# Antibody Fv mutants against an Actinomycetes DNA transporter

Target, a DNA transporter from Actinomycetes: MSSPTRTSFSATFFGGVVPASEAEQSLACDIGRTLAEAGFSLQHGGYNGLMQEAARGAASAAGEVVAVTLAEVNWGDFNPYVSQAFRLPRMGDRLHRFLDGADLVVAMGGGVGTLHELTAAMWYAGNIRPVPVWLAGATALRLLAFLRSEHWLFESPTRPLGFLKEIPDVAAFGRALTELTDSGAFAAAATASTPANGRG

Starting Fv: VH: QVQLQESGPGLVKPSQTLSLTCSFSGFPSPFQFLSAGWIRQPSGKGLEWLAYINSRGIKYYNPSLKSRLTISKDTSKNQVSLKITSVTAADTAVYFCARRLIGNFRYWGQGTLVTVSS VL: DIQMTQSTSSLSASVGDRVTITCRASQRVGYRLAWYQQKPGKAVKLLIYYVKVLQSGVPSRFSGSGSGTDYTLTISSLQQEDFATYFCQQKYTPSITFGQGTKLEIK

This is the structural model for those sequences.
Amino acid sequence: MSSPTRTSFSATFFGGVVPASEAEQSLACDIGRTLAEAGFSLQHGGYNGLMQEAARGAASAAGEVVAVTLAEVNWGDFNPYVSQAFRLPRMGDRLHRFLDGADLVVAMGGGVGTLHELTAAMWYAGNIRPVPVWLAGATALRLLAFLRSEHWLFESPTRPLGFLKEIPDVAAFGRALTELTDSGAFAAAATASTPANGRG
Amino acid sequence: QVQLQESGPGLVKPSQTLSLTCSFSGFPSPFQFLSAGWIRQPSGKGLEWLAYINSRGIKYYNPSLKSRLTISKDTSKNQVSLKITSVTAADTAVYFCARRLIGNFRYWGQGTLVTVSS
Amino acid sequence: DIQMTQSTSSLSASVGDRVTITCRASQRVGYRLAWYQQKPGKAVKLLIYYVKVLQSGVPSRFSGSGSGTDYTLTISSLQQEDFATYFCQQKYTPSITFGQGTKLEIK
């Protein structure tokens, strides 16, 4: 079986339009840059807020910045760092594009749109394909604590939560990313994956 | 087992072009994602970064040497190369290649000595 | 370019000593600071990245700290194999720079 030809790993970033704090803005930028330094392309919604901060970080290290949006919704201009865009017809198509091709999902805090994306990613990772889903920054970590305390999210033999990781700062992110990219299992999984929208 | 091996000329005359090659093997990640660079060390001196090429093929050079440096990546041979034009005695050093991971030089070769002498 | 200064070029110490090596940047480098170890005839080894994260296989007696422009590498109880030259390095800008090195020698 021949190996798939891929030019980079792909990370999907979910983050809100209005940043909650300066610390979360700084962390988003640091994460975006760290992903680019590790050879990941960045997929995101393409708009402002934490999306723009992650995109700015990725661009600062010459990383590819991909927007995935809806064709029939006018959400305004992309942030200035977007280098490629895909416009999908339906919300489900957009969500599949975010998840099927991702080698890593990083989620920070935001509004209901970010919550929708994060909860979809966690369900996807637990039930479809065990993509890593890392929650970064105070807002996302408070949400995770709530989901656990209210039993929306729990560990069981048939639903292991090994895909989750809590990321309080960029040093923790760098350590986690180094461990991930050094693993033989990650390298094997990444070369076996085909992006959902790979059809020309 | 991760391996990096530098290959160079040993001796180069002033004004010539110094060419170095680094061969990579044993990495779990595919070579096309490789980010690598070159660092040199004159005898008894510190480390001086020369260049790196990132996973997308973007090249970065030490600004003080940029006009004389060329870095390249050959995915068919699993090699990264460096050329330095118009060498002088100041270019005599041990030359290291190193693989970058998360922006850090995580894996280093053993180095190859290059002497620039008439 | 960001200049990295290791003001001590050579430091003598005995096995069991606590050793601190310092590094100062000419401007803020945040978390983008790493430490490397070099022994004669050996490949250079990454010790610490992001100021304080130990690279896999590095003994826990090594630690890093600092912020802004001032950073330290600490060896809590020096071992025979720790006698080497230590370099700090910034990657805050694409123009990477190393400190001059601090050679740690047997007293």
């Amino acid at each position: 079986m021949s190996s798939p030809t891929r030019t980079s790993f792909s990370a999907t970033f979910f983050g809100g339009v209005v940043p909650a704090s300066e610390a979360e803005q700084s962390l988003a930028c640091d994460i975006g840059r760290t992903l680019a330094e590790a050879g990941f392309s960045l997929q995101h919604g393409g708009y402002n807020g934490l999306m723009q901060e992650a995109a700015r970080g990725a661009a600062s290290a010459a990383g590819e910045v991909v927007a995935v949006t809806l064709a029939e919704v006018n959400w305004g201009d992309f942030n200035p760092y977007v280098s490629q865009a895909f416009r999908l017809p339906r919300m489900g198509d957009r969500l599949h594009r975010f998840l099927d091709g991702a080698d890593l999902v990083v989620a920070m805090g935001g509004g209901v749109g970010t919550l929708h994306e994060l909860t979809a990613a966690m369900w996807y990772a637990g039930n479809i394909r065990p993509v890593p889903v890392w929650l970064a920054g105070a807002t996302a970590l408070r949400l995770l604590a709530f989901l656990r305390s209210e039993h929306w999210l729990f560990e069981s033999p048939t639903r292991p939560l090994g895909f989750l990781k809590e990321i309080p700062d960029v040093a923790a992110f760098g350590r986690a990313l180094t461990e991930l990219t050094d693993s033989g299992a990650f390298a094997a999984a990444a070369t076996a994956s085909t992006p959902a929208n790979g059809r020309g | 087992q991760v391996q990096l091996q530098e290959s160079g000329p040993g001796l180069v005359k002033p004004s010539q072009t110094l060419s170095l090659t680094c061969s990579f093997s044993g990495f779990p990640s595919p070579f096309q994602f490789l980010s690598a660079g070159w660092i040199r060390q004159p005898s008894g001196k510190g480390l001086e970064w020369l260049a790196y090429i990132n996973s997308r093929g973007i090249k970065y050079y030490n600004p003080s040497l940029k006009s004389r440096l060329t870095i390249s990546k050959d995915t068919s041979k699993n090699q990264v190369s460096l050329k330095i034009t118009s060498v002088t005695a100041a270019d005599t050093a041990v030359y290291f290649c190193a693989r970058r991971l998360i922006g850090n030089f995580r894996y280093w070769g053993q180095g190859t000595l290059v002497t620039v002498s008439s | 370019d960001i200049q990295m200064t290791q003001s001590t070029s050579s430091l003598s110490a005995s096995v069991g000593d606590r050793v601190t090596i310092t590094c100062r940047a000419s401007q803020r480098v945040g978390y983008r600071l790493a430490w490397y170890q070099q022994k004669p005839g050996k490949a250079v080894k990454l010790l610490i990245y992001y100021v304080k994260v130990l690279q896999s296989g590095v003994p826990s007696r090594f630690s890093g700290s600092g912020s802004g422009t001032d950073y330290t590498l600490t060896i809590s109880s020096l071992q025979q194999e720790d006698f080497a030259t230590y370099f700090c390095q910034q990657k805050y800008t694409p123009s990477i720079t190393f400190g001059q090195g601090t050679k740690l020698e047997i007293k």

The site spans two helical stretches of the target, around D30–A38 and V170–D182, along with R6–F9 and the loop at A62–E64. The prefixes H: and L: mark the binder's heavy and light chains, and unprefixed residues belong to the target. Numbering is sequential along each chain. All structures and effects on binding are a model's predictions, plausible but unmeasured. Each mutant is built on and compared with the incumbent, the best design so far.

## H:I102R

Q: What happens when arginine replaces isoleucine in CDR-H3?

A: H:I102R is a predicted loss. The isoleucine rests against A38, L177 and T178, a largely nonpolar patch that probably suits a charge poorly. The mutant cannot be placed reliably, so its contacts are unknown.

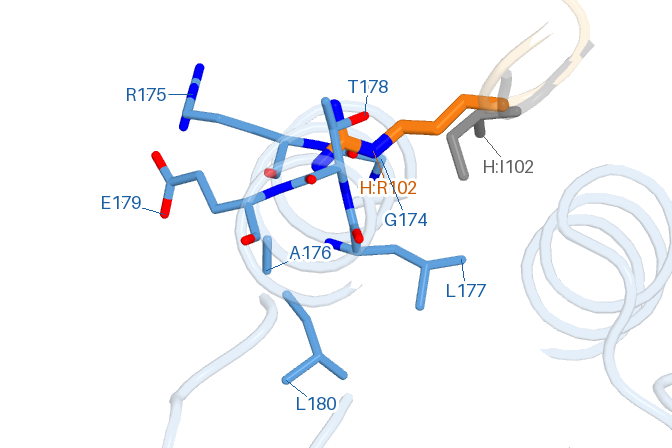
H:I102R overlaid on the incumbent's pose near G174, L177 and T178, with the old side chain gray, the new one orange and target residues blue. The close-ups each come from a single predicted structure, whose polar contacts are dashed; the text counts only contacts that most of the models share.

## H:S55P

Q: How does proline fare in place of serine in CDR-H2?

A: H:S55P brings a predicted gain and joins the incumbent. Serine only grazes A36 and G39, whereas proline sits against E37 and G39. A less polar side chain may fit this helix end more snugly.

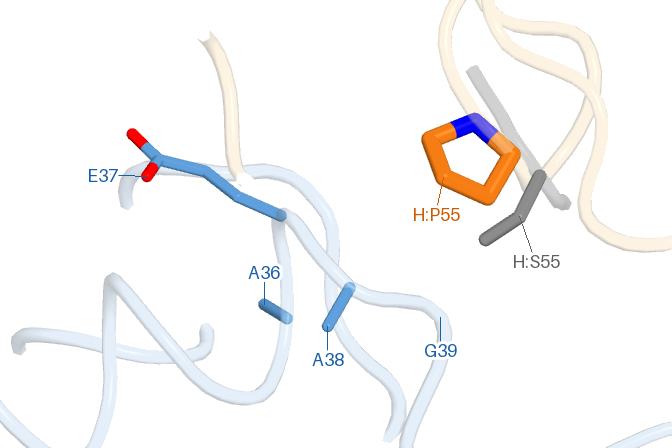
H:S55P beside A36, E37, A38 and G39.

## H:L101H

Q: What does exchanging leucine for histidine do in CDR-H3?

A: A large predicted gain follows, and H:L101H is carried forward. Leucine hardly reaches T178, T181 and D182. Histidine lies against both threonines and hydrogen-bonds to each, suggesting that its polar ring suits their hydroxyls. H:I102 also picks up contact with T34, and L:Y49 a hydrogen bond to T178.

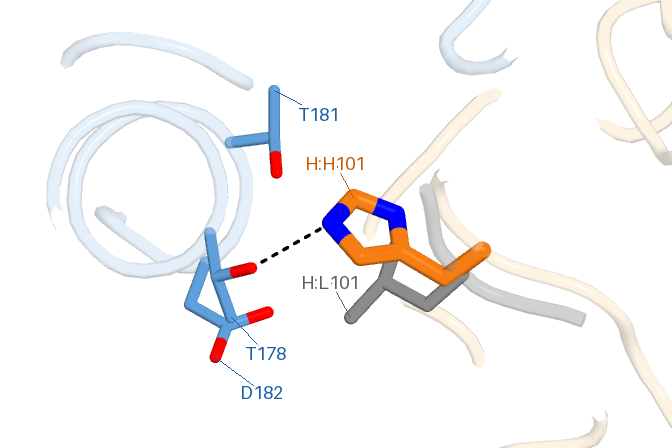
H:L101H with T178, T181 and D182.

## L:K91S

Q: What if a CDR-L3 lysine shrinks to serine?

A: L:K91S gives a predicted gain and is kept. The backbone hydrogen bond to R33 survives, while the salt bridge to E37 disappears, as does the bond from H:H101 to T181. These contacts do not explain the improvement.

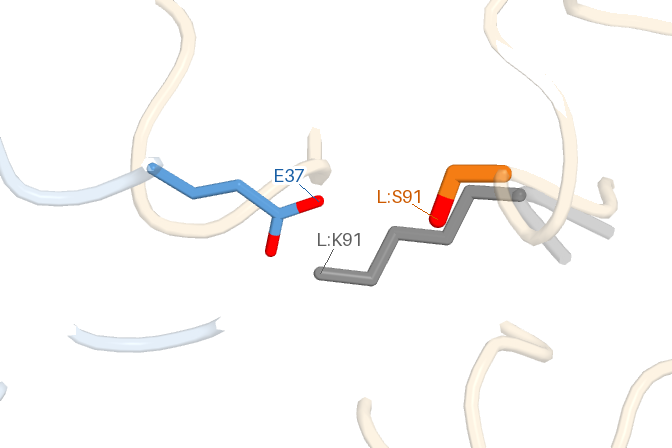
L:K91S next to E37.

## H:Q32S

Q: Does trading glutamine for serine matter in CDR-H1?

A: H:Q32S leaves predicted binding about level, so the incumbent stays. Both residues merely brush T5 and R6, leaving little to gain or lose.

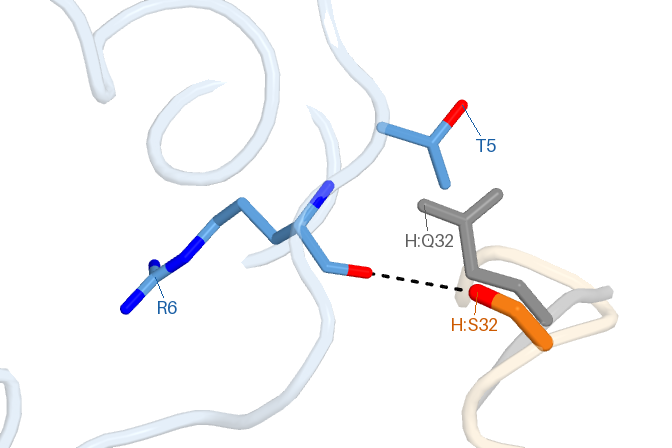
H:Q32S near T5 and R6.

## H:R106K

Q: How does lysine compare with arginine in CDR-H3?

A: H:R106K is a predicted tie and is set aside. Either positive side chain forms the salt bridge to D182. Added contacts, of H:F33 with A190 and H:P55 with E37, bring no clear benefit.

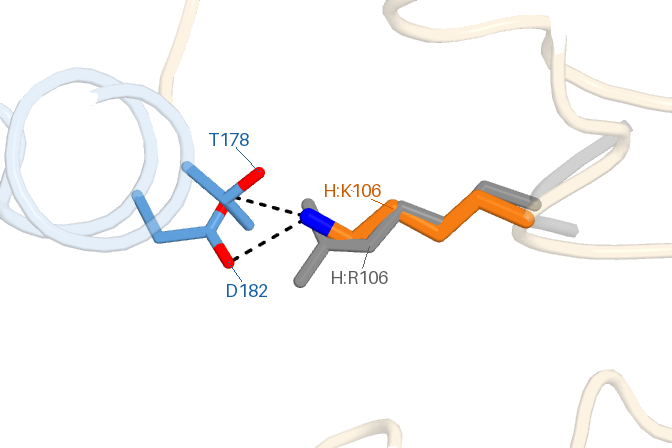
H:R106K with T178 and D182.

## L:K52Y

Q: What comes of replacing a CDR-L2 lysine with tyrosine?

A: The prediction hardly moves, and L:K52Y is not adopted. Lysine pairs with D169 and touches A171, while tyrosine finds no lasting contact. L:R32 loses two hydrogen bonds and H:P30 leaves A190, but a new salt bridge from H:R100 to E37 may compensate.

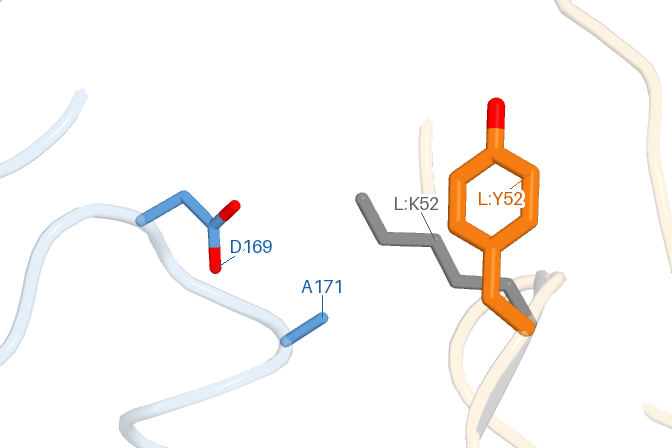
L:K52Y beside D169 and A171.

## H:P55L

Q: What if leucine takes over from the CDR-H2 proline?

A: H:P55L is predicted to be neutral, so proline remains. Contact moves from G39 to A38, while H:P30 gains T191 and H:R56 loses E64. Either nonpolar residue seems able to cover this helix end.

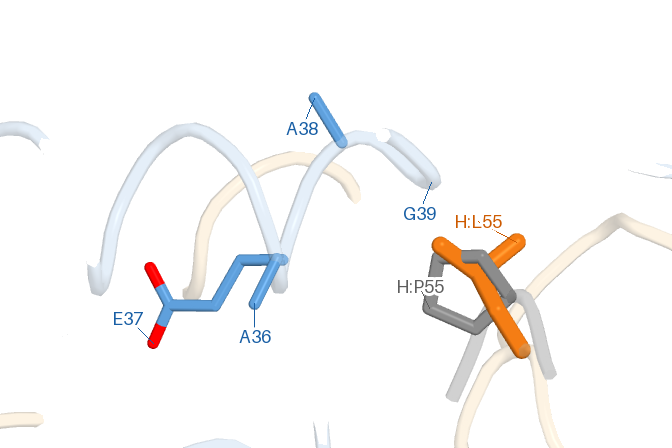
H:P55L alongside A36, E37, A38 and G39.

## H:H101R

Q: How does arginine fare in place of the CDR-H3 histidine?

A: H:H101R causes a large predicted loss. Arginine still touches T178 and adds a salt bridge to D182, but the hydrogen bond to T178 goes. The binder shifts, making new bonds from CDR-H2 to A36 and S8 while H:P30, H:F33 and H:P55 lose contacts. The longer side chain probably cannot fit without displacing other parts of the interface.

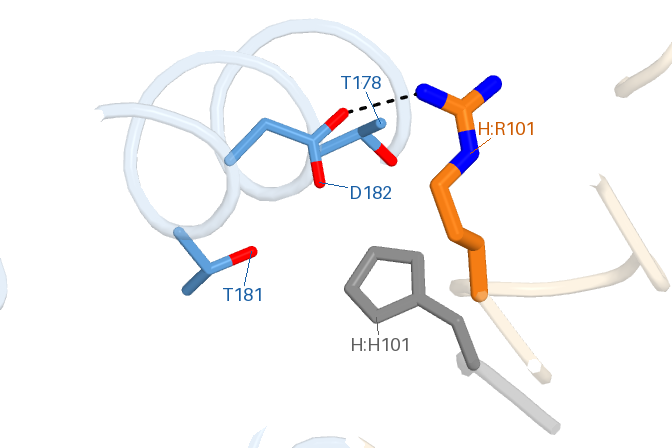
H:H101R near T178, T181 and D182.

## H:F33E

Q: What follows when a CDR-H1 phenylalanine becomes glutamate?

A: The predicted loss from H:F33E is large. The ring lies along R6, T7, S8 and F9, whereas glutamate holds no stable contact, and H:P30 also leaves A190. This stretch appears to favor a broad nonpolar surface over a negative charge, despite the nearby R6.

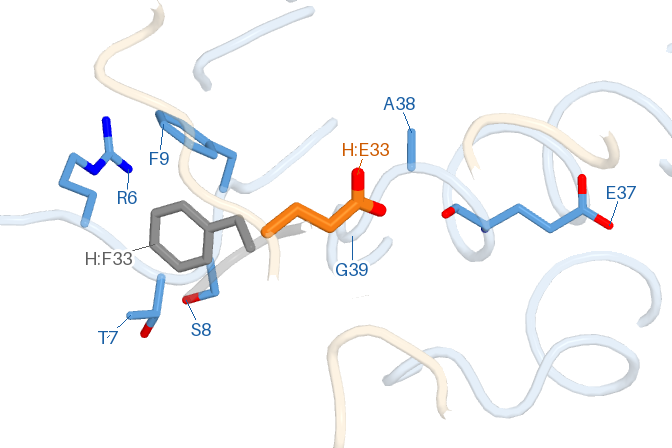
H:F33E with R6–F9 and E37–G39.

## H:R106Y

Q: What does tyrosine do in place of the CDR-H3 arginine?

A: H:R106Y yields no clear predicted change, and arginine stays. Tyrosine replaces the D182 salt bridge with a hydrogen bond and leans on T178 and D182. Among other rearrangements, H:R99 takes up a salt bridge to D182 and L:R32 loses two hydrogen bonds. The aspartate apparently accepts several kinds of partner.

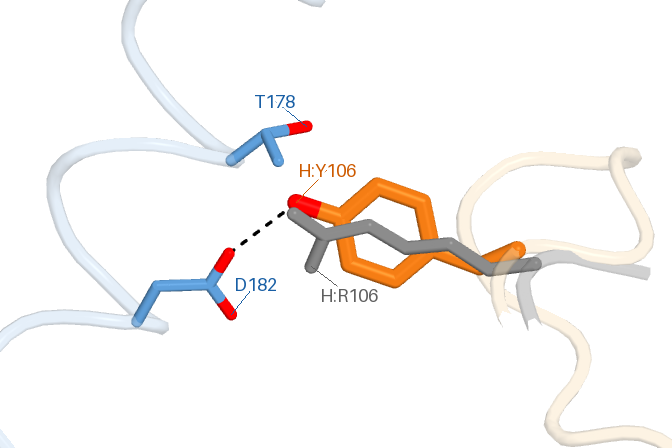
H:R106Y beside T178 and D182.

## H:R56Y

Q: How does the same substitution play out in CDR-H2?

A: H:R56Y produces a large predicted loss. Arginine hydrogen-bonds to the A62 backbone and lies against G63 and E64. The mutant has no dependable pose, but tyrosine's long, rigid ring may fit this loop poorly.

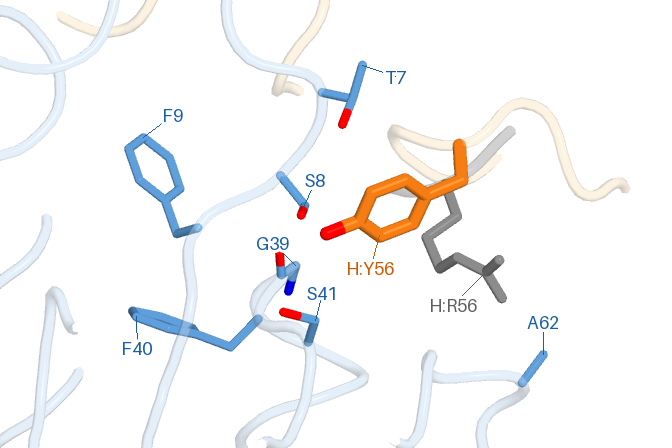
H:R56Y overlaid on the incumbent's pose near T7–F9, G39–S41 and A62.

## H:G103K

Q: What happens when a CDR-H3 glycine becomes lysine?

A: The result for H:G103K is a large predicted loss. Glycine only skims E37, and the mutant's placement is uncertain. Although lysine could in principle pair with E37, there may be no room for it, or the loop may need glycine's backbone freedom.

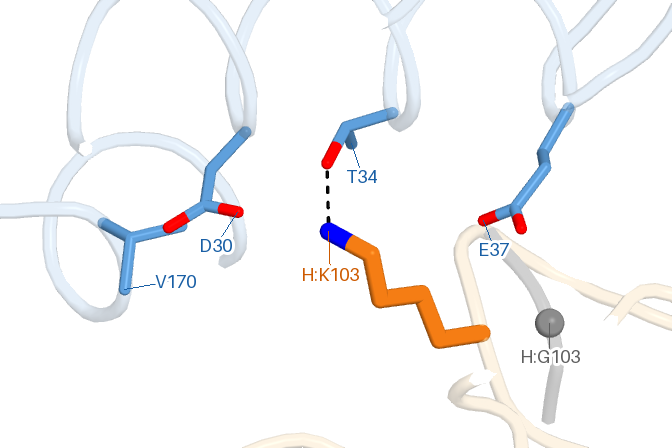
H:G103K with D30, T34, E37 and V170.

## L:Y49G

Q: What if a framework tyrosine is cut back to glycine?

A: L:Y49G comes out as a predicted loss. The hydrogen bond to T178 vanishes, and neighboring L:Y50 no longer packs against T34. New heavy-chain contacts with T181 and T191 do not make up the difference. The tyrosine may both engage the target and support its neighbor.

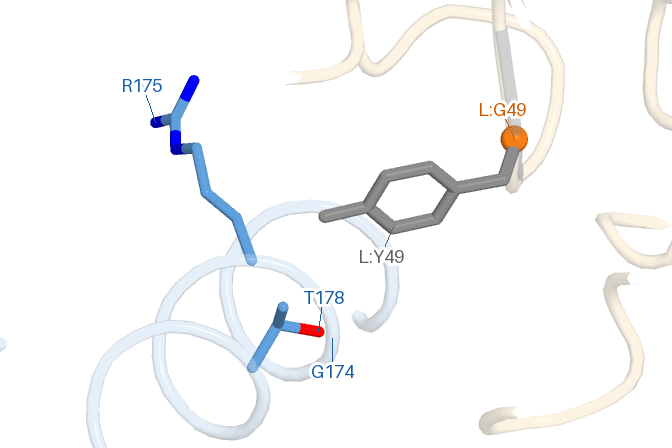
L:Y49G near G174, R175 and T178.

## H:R56H

Q: How does histidine compare with the CDR-H2 arginine?

A: H:R56H is roughly even in predicted binding, so the incumbent stands. Histidine hydrogen-bonds to the backbone of A36 instead of A62 and nestles against G39, A62 and G63, with gains and losses elsewhere. Being smaller than tyrosine may let it fit while still bonding to the target's backbone.

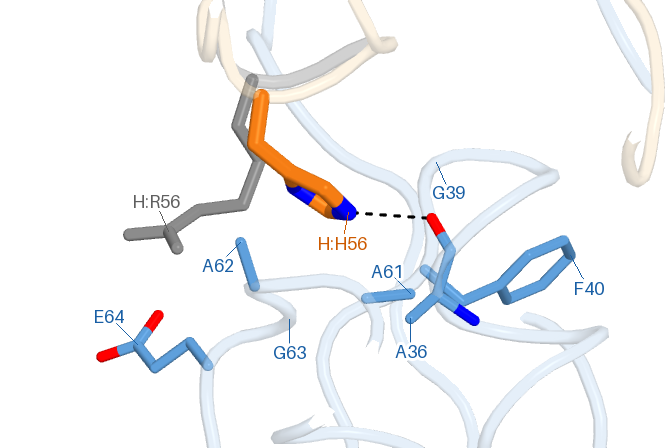
H:R56H among A36, G39 and A61–E64.

## L:Y50R

Q: What does arginine do in place of a CDR-L2 tyrosine?

A: L:Y50R leads to a large predicted loss. Tyrosine hydrogen-bonds to T34 and lies against T34, V170, A171 and G174, spanning both helices. No trustworthy pose emerges for the mutant, whose charge is probably unwelcome on this mostly nonpolar surface.

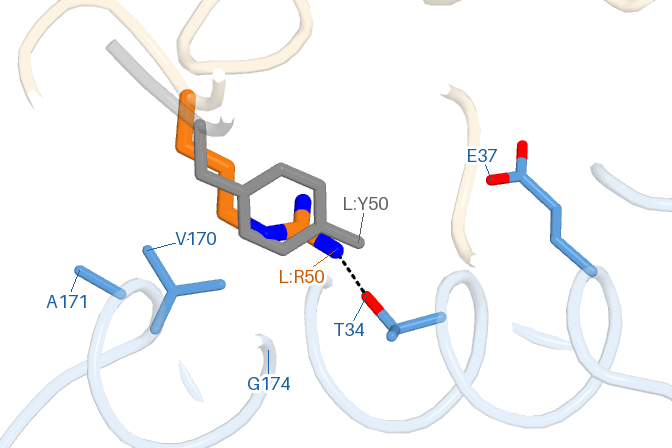
L:Y50R with T34, E37, V170, A171 and G174.

## H:S55P/H:L101H/L:K91S

The best design overall carries these three substitutions, with a large predicted gain over the start and a confidently modelled interface.

Final Fv: VH: QVQLQESGPGLVKPSQTLSLTCSFSGFPSPFQFLSAGWIRQPSGKGLEWLAYINPRGIKYYNPSLKSRLTISKDTSKNQVSLKITSVTAADTAVYFCARRHIGNFRYWGQGTLVTVSS VL: DIQMTQSTSSLSASVGDRVTITCRASQRVGYRLAWYQQKPGKAVKLLIYYVKVLQSGVPSRFSGSGSGTDYTLTISSLQQEDFATYFCQQSYTPSITFGQGTKLEIK

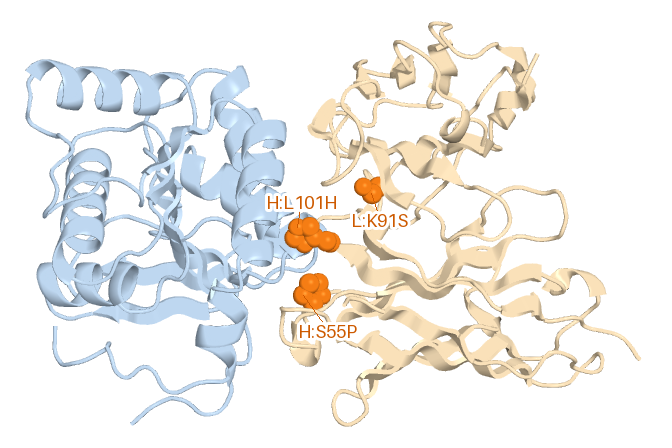
The final complex, with the target pale blue, the binder pale orange and the H:S55P/H:L101H/L:K91S side chains as orange spheres.

## What this target wants from a binder

The predictions favor an interface carried by aromatic and nonpolar side chains: H:F33 along R6–F9, H:I102 against T34, A38 and G174, and L:Y50 across both helices. At T178 they favor hydrogen-bonding rings, supplied by H:H101 and L:Y49. They also prefer proline or leucine to serine at H:55, serine to lysine at L:91, and glycine to lysine at H:103. At H:56, arginine and histidine both serve, each bonding to the target's backbone.

Other positions allow more choice: glutamine or serine at H:32, lysine or tyrosine at L:52, and arginine, lysine or tyrosine facing D182 at H:106.

The predictions disfavor arginine at H:101, H:102 or L:50, lysine at H:103, glutamate at H:33, tyrosine at H:56 and glycine at L:49. Although the site offers several acidic residues, close fit and well-placed hydrogen bonds appear to do more for modelled binding than extra positive charge.